Designing a nanobody against Cas2

The target is the CRISPR-associated endoribonuclease Cas2 from Gammaproteobacteria: MAQPIIIYAVCFDISDDRIRRNVGKILLGYGDRVQESVFEIAVKTPYQLHQLIGQLRPLLEESDKLRFYRLCANCREQSHVIGEGRIADWPNAIIIC

The starting nanobody, numbered sequentially like the target, is: QVQLQESGGGLVQAGGSLRLSCAASGIIKNVNRAAWYRQTPGKQRERIAIIYVFGVTTYVDSVKGRFTISRDDAKNTMYLQMNSLIPEDTAVYYCNLAQMGGADAEDFWGRGTQVTVSS

Backbone model:
């Protein structure tokens, strides 16, 4: 049976190299890098998203920016890539957008 | 220090099944992400299945529907169930564990186990 998942594009603007690397290492536990400052990550519940945010927030400085954009299945299917790369390939699940 | 040991490889006829195991020894300090890779001679190692910290799994297209990654945290063991094997699946299979959290993530690799699928 397909497992429901919630997908986010995570976009960040972090100038400190060490902070940026550490944020990337944490995000790799939950998804994959799709561009230099963009990851796609998956969680099973909103609570898990809060847990991830709790891991990230202590690393960030006042000027750092980190945003989560939710991606529904239909939105991902209609998305496009130009150049090298692709939209991350997450398993099919029952997703209510 | 974490050490990984694969088992369950071997020779199997096309259409057959194998279950690979990857046992971790040592202290696992952090929440982890686990993956299986495979490599044929002359090619780069390919990640074929991954299980993320929250238990979401993904697979490359060539193994979707045939292979299943799982893990048993109580036994510190990860598995790869391989069904409907074809000769193209012949490779050395490696398990990979990446510990998340703390100062830096650490990657650990097994020594690999040979899987050979005969026609």
């Amino acid at each position: 049976m397909a497992q429901p998942i919630i997908i986010y594009a995570v976009c960040f603007d972090i100038s400190d190299d060490r902070i940026r690397r550490n944020v990337g290492k944490i995000l790799l536990g939950y998804g994959d890098r799709v561009q230099e400052s963009v990851f796609e990550i998956a969680v099973k519940t909103p609570y898990q998203l809060h847990q991830l945010i709790g891991q990230l927030r202590p690393l960030l400085e006042e000027s750092d920016k980190l945003r989560f954009y939710r991606l529904c299945a239909n939105c991902r299917e209609q998305s496009h890539v130009i150049g090298e790369g692709r939209i991350a390939d997450w398993p099919n699940a029952i997703i209510i957008c | 220090q974490v050490q990984l040991q694969e088992s369950g490889g071997g020779l199997v006829q096309a259409g057959g099944s194998l279950r690979l195991s990857c046992a971790a020894s040592g202290i696992i300090k952090n929440v982890n992400r686990a993956a299986w890779y495979r490599q044929t001679p002359g090619k780069q190692r390919e990640r074929i299945a991954i299980i993320y910290v929250f238990g979401v799994t993904t697979y490359v297209d060539s193994v979707k529907g045939r292979f299943t990654i799982s893990r048993d945290d109580a036994k510190n063991t990860m598995y790869l169930q391989m069904n409907s094997l074809i000769p193209e699946d012949t490779a050395v299979y490696y398990c990979n564990l990446a510990q998340m959290g703390g100062a830096d993530a650490e990657d650990f690799w097994g020594r690999g186990t040979q899987v050979t699928v005969s026609s």

All structures and binding outcomes here are computational predictions, and none has been measured.

Trial 1 makes the edit Tyr52→Ser in the binder's CDR2. The tyrosine rests against target Gly29, Tyr30, Gly31 and Trp90 and hydrogen-bonds to Asp32. The predicted outcome is a large loss of engagement, and Tyr52 stays. The complex can no longer be modelled reliably, which suggests that serine is too small to replace the ring.

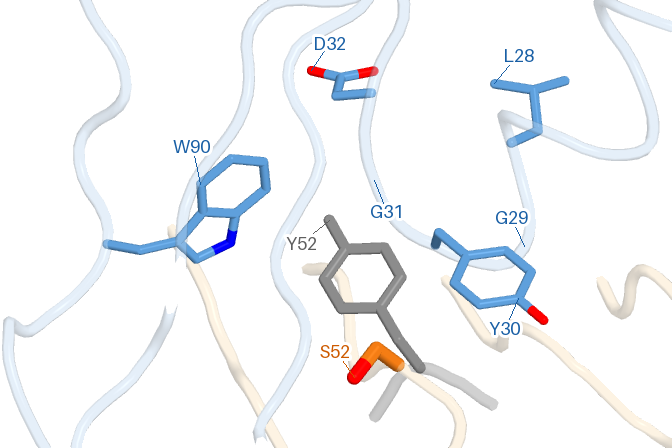
Tyr52→Ser beside target Gly29, Tyr30, Gly31, Asp32 and Trp90, with the old side chain gray, the new one orange and the target blue. Throughout, dashed lines are the polar contacts of just the one model drawn; only those that persist from model to model count as bonds in the text.

Trial 2 tries Val56→Ile in CDR2, where valine touches target Ala42, Lys44 and Trp90. With this edit, the complex is expected to be more stable. Isoleucine keeps those contacts and also reaches Ile5, Val43 and Pro91, so its extra carbon probably fills a largely hydrophobic patch more completely. This variant becomes the best design so far.

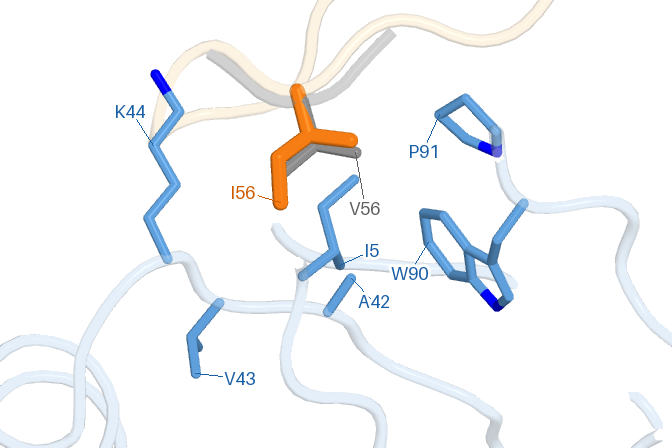
Val56→Ile with target Ile5, Ala42, Val43, Lys44, Trp90 and Pro91.

Trial 3 combines Arg33→Lys + Met100→Leu, in CDR1 and CDR3 respectively. Both original residues contact target Gly29. The prediction flags a possible affinity loss, and the pair is dropped. Lys33 gains a salt bridge to target Asp32 and hydrogen bonds to the backbone of Leu28 and Gly31, but Leu100 only grazes the target, and binder Tyr52 trades contact with Gly29 for packing against Asp32. The new polar bonds may not repay the disturbed packing.

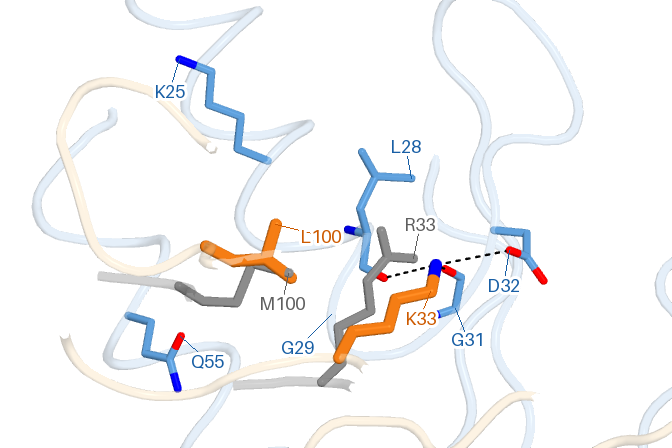
Arg33→Lys + Met100→Leu near target Lys25, Leu28, Gly29, Gly31 and Asp32.

Trial 4 takes Met100→Leu alone, again replacing the methionine that lies against target Gly29. Predicted binding strength is about level with the best design so far, so Met100 stays. Leucine brushes target Lys25, Ile26, Gly29 and Gln55. Since this lighter contact is tolerated, the previous loss probably involves Arg33→Lys.

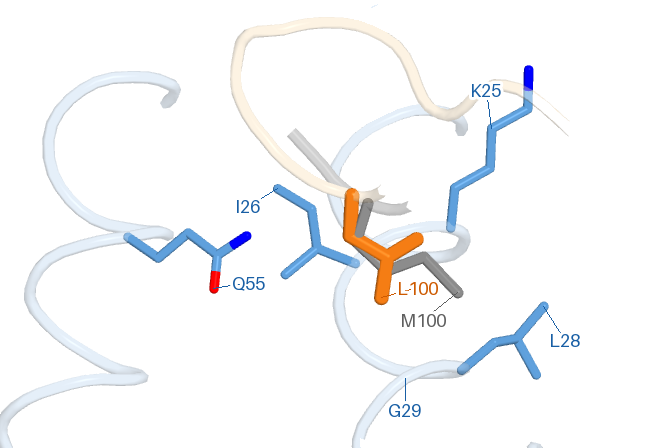
Met100→Leu near target Lys25, Ile26, Gly29 and Gln55.

Trial 5 introduces Val53→Pro + Gly101→Glu. In CDR2, Val53 touches target Gly29 and Tyr30 and makes a backbone-to-backbone hydrogen bond with Gly29. In CDR3, Gly101 just reaches target Gln55. The computed result is a large loss of engagement, and neither edit is kept. No dependable pose emerges. Proline has no backbone NH and could disrupt the bond to Gly29, but the glutamate may also be responsible.

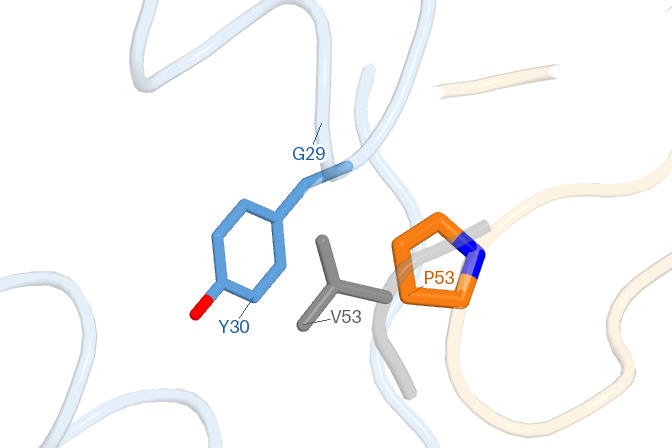
Val53→Pro with target Gly29 and Tyr30.

Trial 6 makes Thr58→Lys in CDR2, where threonine contacts target Trp90. The modelled complex becomes more stable. Lysine lies along Asp89 and Trp90 and forms a salt bridge with Asp32, so a long, positive side chain appears to suit this aromatic and acidic patch. Nearby, binder Asp61 gains a salt bridge to target Arg86, while binder Lys64 loses its bridge to Asp89 and approaches the like-charged Arg86. Binder Ile56 also loses contact with Trp90 in this model. Lys58 joins Ile56 in the best design so far.

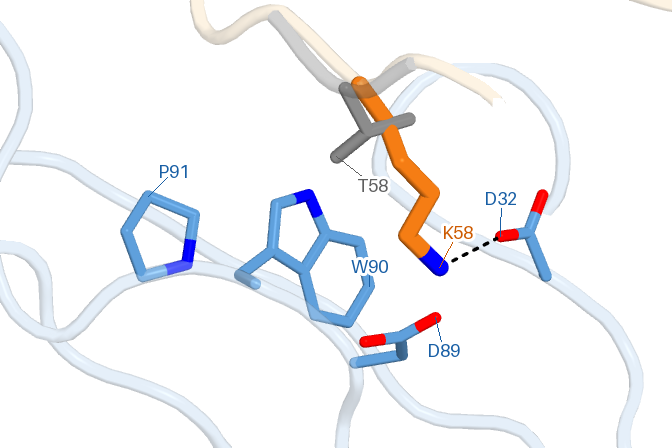
Thr58→Lys with target Asp32, Asp89, Trp90 and Pro91.

Trial 7 pairs Ala34→Met in CDR1 with Ala98→Leu in CDR3. Neither alanine has a steady contact with the target. The prediction points to a possible affinity gain. Leu98 now reaches target Leu28 and binder Met100 picks up Ile26, while Met34 still makes no steady contact. Added hydrophobic packing on this target helix is a plausible reason, although the two edits cannot be credited separately. Both are carried forward.

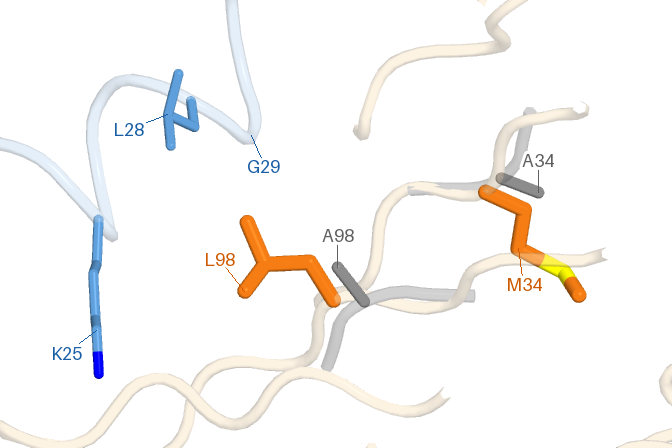
Ala34→Met + Ala98→Leu near target Lys25, Leu28 and Gly29.

Trial 8 tests Val53→Ile + Gly55→Asn. The valine holds the backbone bond to target Gly29 and touches Tyr30, while the CDR2 glycine skims target Lys44. Computed binding strength seems much the same as for the best design so far, and the pair is set aside. Both new residues repeat the old contacts, although binder Met100 slips off Gly29. The larger side chains apparently find nothing more to grip.

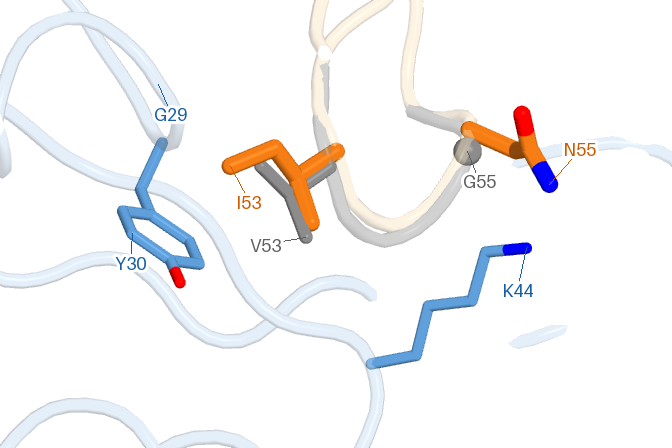
Val53→Ile + Gly55→Asn with target Gly29, Tyr30 and Lys44.

Trial 9 tries Gly55→Ser, at the same light contact with target Lys44. Predicted engagement is essentially unchanged, so Gly55 remains. Like asparagine, serine only grazes Lys44, suggesting that this position lies at the rim of the interface.

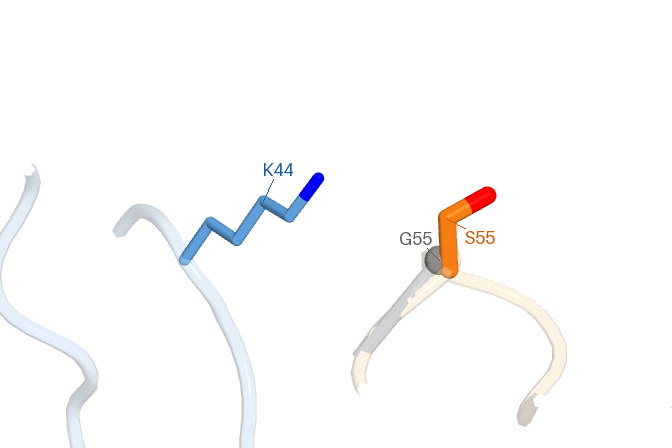
Gly55→Ser beside target Lys44.

Trial 10 combines Tyr52→Phe + Lys58→Arg. Both original residues contact target Trp90 and bond to Asp32, and the tyrosine also covers Gly29 through Gly31. With these edits, the complex is expected to be about as stable as before, and they are not adopted. Phe52 keeps the ring contacts but loses the hydrogen bond. Arg58 keeps the salt bridge and Trp90 contact and hydrogen-bonds to the backbone of target Asp89. The hydroxyl at position 52 thus seems dispensable, at least alongside Arg58.

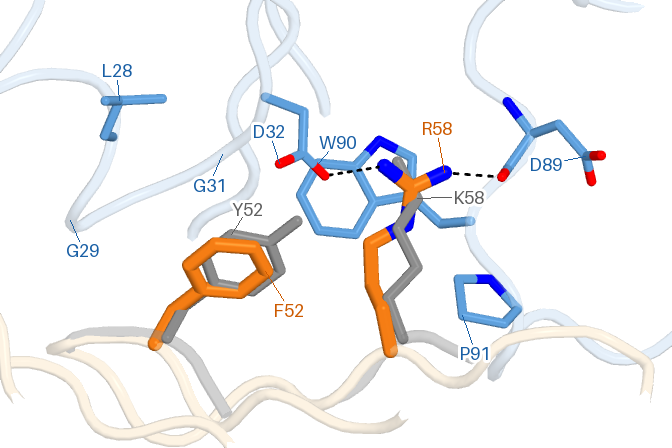
Tyr52→Phe + Lys58→Arg with target Gly29, Gly31, Asp32, Asp89 and Trp90.

Trial 11 makes Leu98→Ile, where the leucine meets target Leu28. The edit is predicted to be roughly neutral for affinity, and Leu98 stays. Isoleucine makes the same contact, so hydrophobic bulk probably matters more here than the position of the branch.

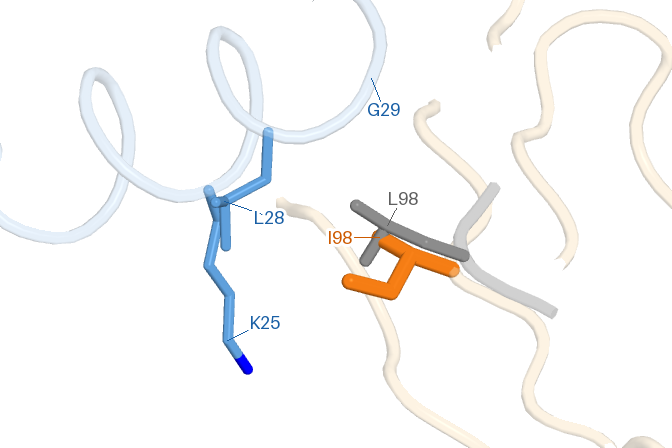
Leu98→Ile near target Lys25, Leu28 and Gly29.

Trial 12 introduces Ala105→Ser in CDR3, where alanine sits against target Lys25. Modelled binding strength is about equal to that of the best design so far, which keeps Ala105. Serine touches the same lysine, and its hydroxyl finds no bonding partner on the target.

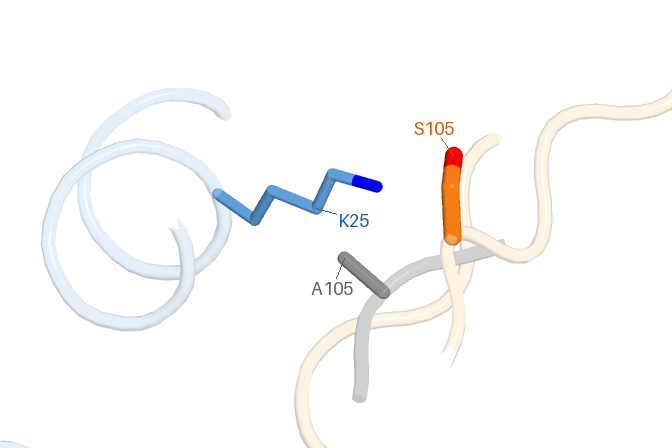
Ala105→Ser beside target Lys25, with the old binder laid onto the new pose.

Trial 13 tests Arg33→Leu, replacing the arginine that rests on target Gly29. The predicted outcome is a loss of engagement, so Arg33 stays. Leucine still touches Gly29, but binder Leu98 loses its contact with target Leu28. Since the lysine variant also fares worse, arginine's particular reach and shape may support the neighboring packing in a way that charge or bulk alone does not.

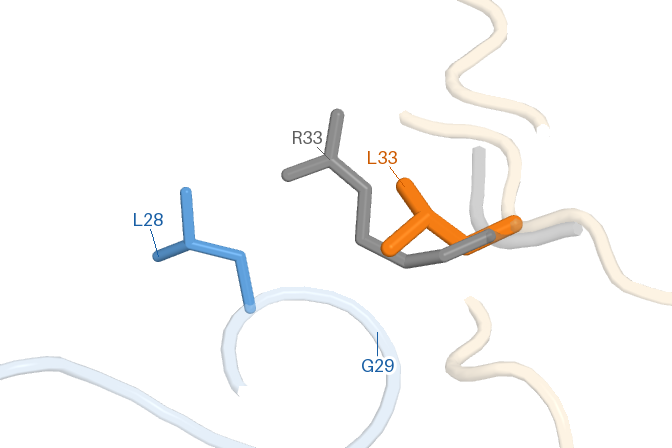
Arg33→Leu with target Leu28 and Gly29.

Trial 14 makes Tyr52→His, at the ring that spans target Gly29 through Gly31 and Trp90 and bonds to Asp32. The complex is expected to be far less stable, and the edit is discarded. Histidine keeps Tyr30 and Trp90 but loses both glycines and Asp32. New hydrogen bonds, from His52 to the backbone of target Ala42 and from the binder's Ala105 backbone to target Lys25, do not compensate. Glycines leave the target backbone exposed, and a six-membered ring probably covers it better than a smaller, more polar one.

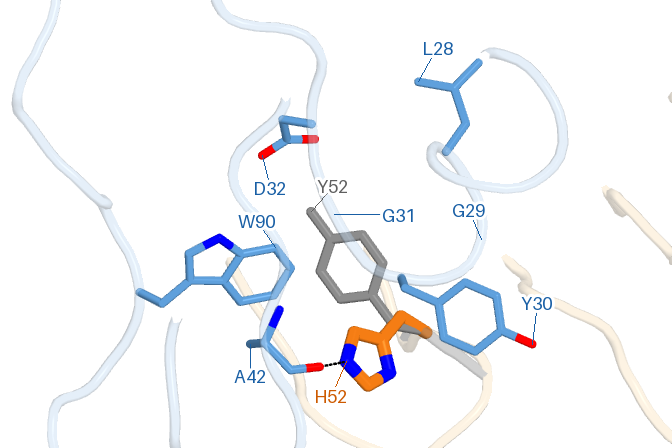
Tyr52→His with target Gly29, Tyr30, Gly31, Asp32, Ala42 and Trp90.

Trial 15 pairs Arg33→Tyr + Tyr52→Phe. Both original residues touch target Gly29, and Tyr52 also contacts Tyr30, Gly31, Asp32 and Trp90. The prediction flags a large affinity loss, and neither edit is kept. Phe52 again retains the ring contacts without the hydrogen bond, while Tyr33 lies on target Leu28 instead of Gly29. Binder Asn32 moves onto Gly29 and bonds to the Lys25 backbone, and Met100 leaves Gly29. Replacing Arg33 is the likelier cause, although Phe52 has been tolerated only alongside Arg58 and may contribute.

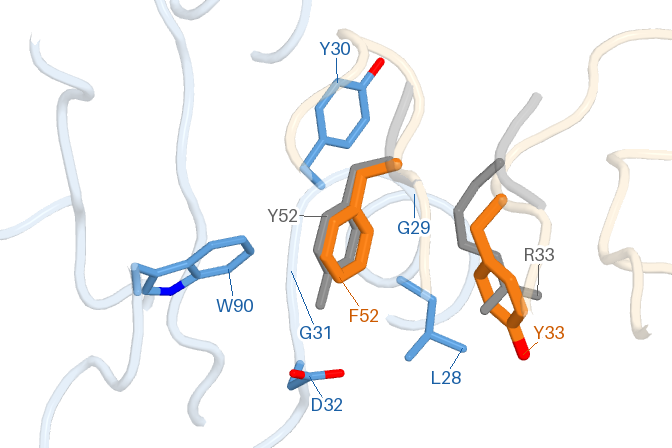
Arg33→Tyr + Tyr52→Phe with target Leu28, Gly29, Tyr30, Gly31, Asp32 and Trp90.

Trial 16 tries Phe54→Glu in CDR2. The phenylalanine nestles against target Tyr30, Val43, Gln48 and Gln51, with a backbone hydrogen bond to Lys44. Predicted binding is weaker than for the best design so far, and Phe54 stays. Glutamate keeps the backbone bond and still touches Tyr30 and Gln48, even hydrogen-bonding to the latter, but loses Val43 and Gln51. The added bond apparently cannot replace the ring's broad nonpolar surface.

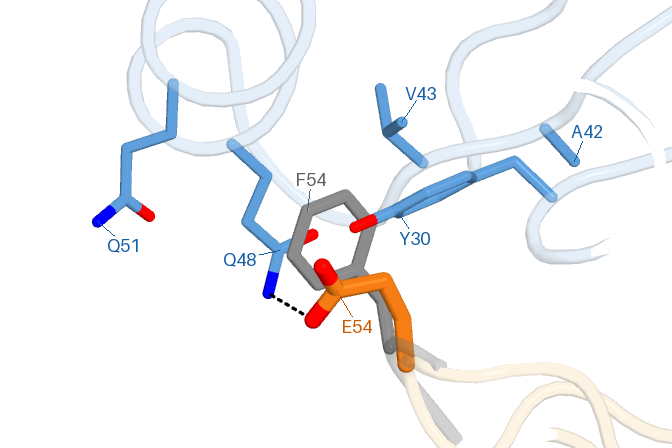
Phe54→Glu with target Tyr30, Val43, Gln48 and Gln51.

The best design overall comes from trial 7, carries Ala34→Met + Val56→Ile + Thr58→Lys + Ala98→Leu, and is predicted to bind far better than the starting nanobody.

Its sequence is: QVQLQESGGGLVQAGGSLRLSCAASGIIKNVNRMAWYRQTPGKQRERIAIIYVFGITKYVDSVKGRFTISRDDAKNTMYLQMNSLIPEDTAVYYCNLLQMGGADAEDFWGRGTQVTVSS

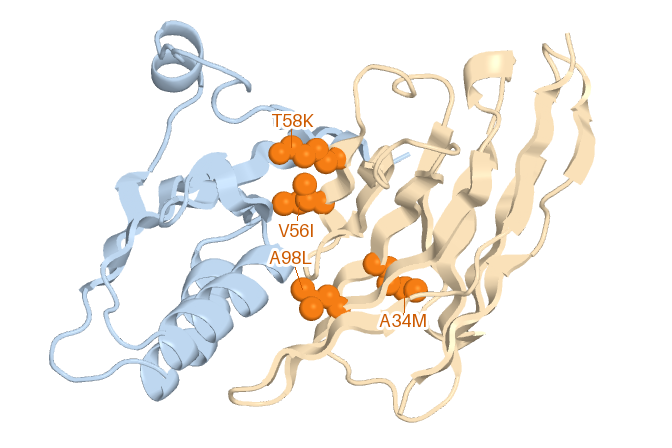
The final complex, with the target pale blue, the binder pale orange and the side chains that differ from the start shown as orange spheres.

Against this target, the predictions favor an interface built around CDR2. Binder position 52 needs a six-membered aromatic ring over target Gly29 through Gly31 and Trp90. Position 53 suits valine or isoleucine, preserving the backbone bond to Gly29, and position 54 prefers phenylalanine against Tyr30 and Val43. Isoleucine at 56 fills the patch around target Ile5, Ala42 and Val43, while a long, positive residue at 58 joins framework Arg47 in pairing with target Asp32. Outside CDR2, the predictions favor Arg33 and, in designs carrying Met34, leucine or isoleucine at 98 against target Leu28. Binder positions 55, 100 and 105 tolerate the modest edits tried. The changes to avoid are serine or histidine at 52, glutamate at 54, replacement of Arg33, and Pro53 combined with Glu101. On this surface, a new hydrogen bond or salt bridge is not expected to help when it comes at the cost of close packing.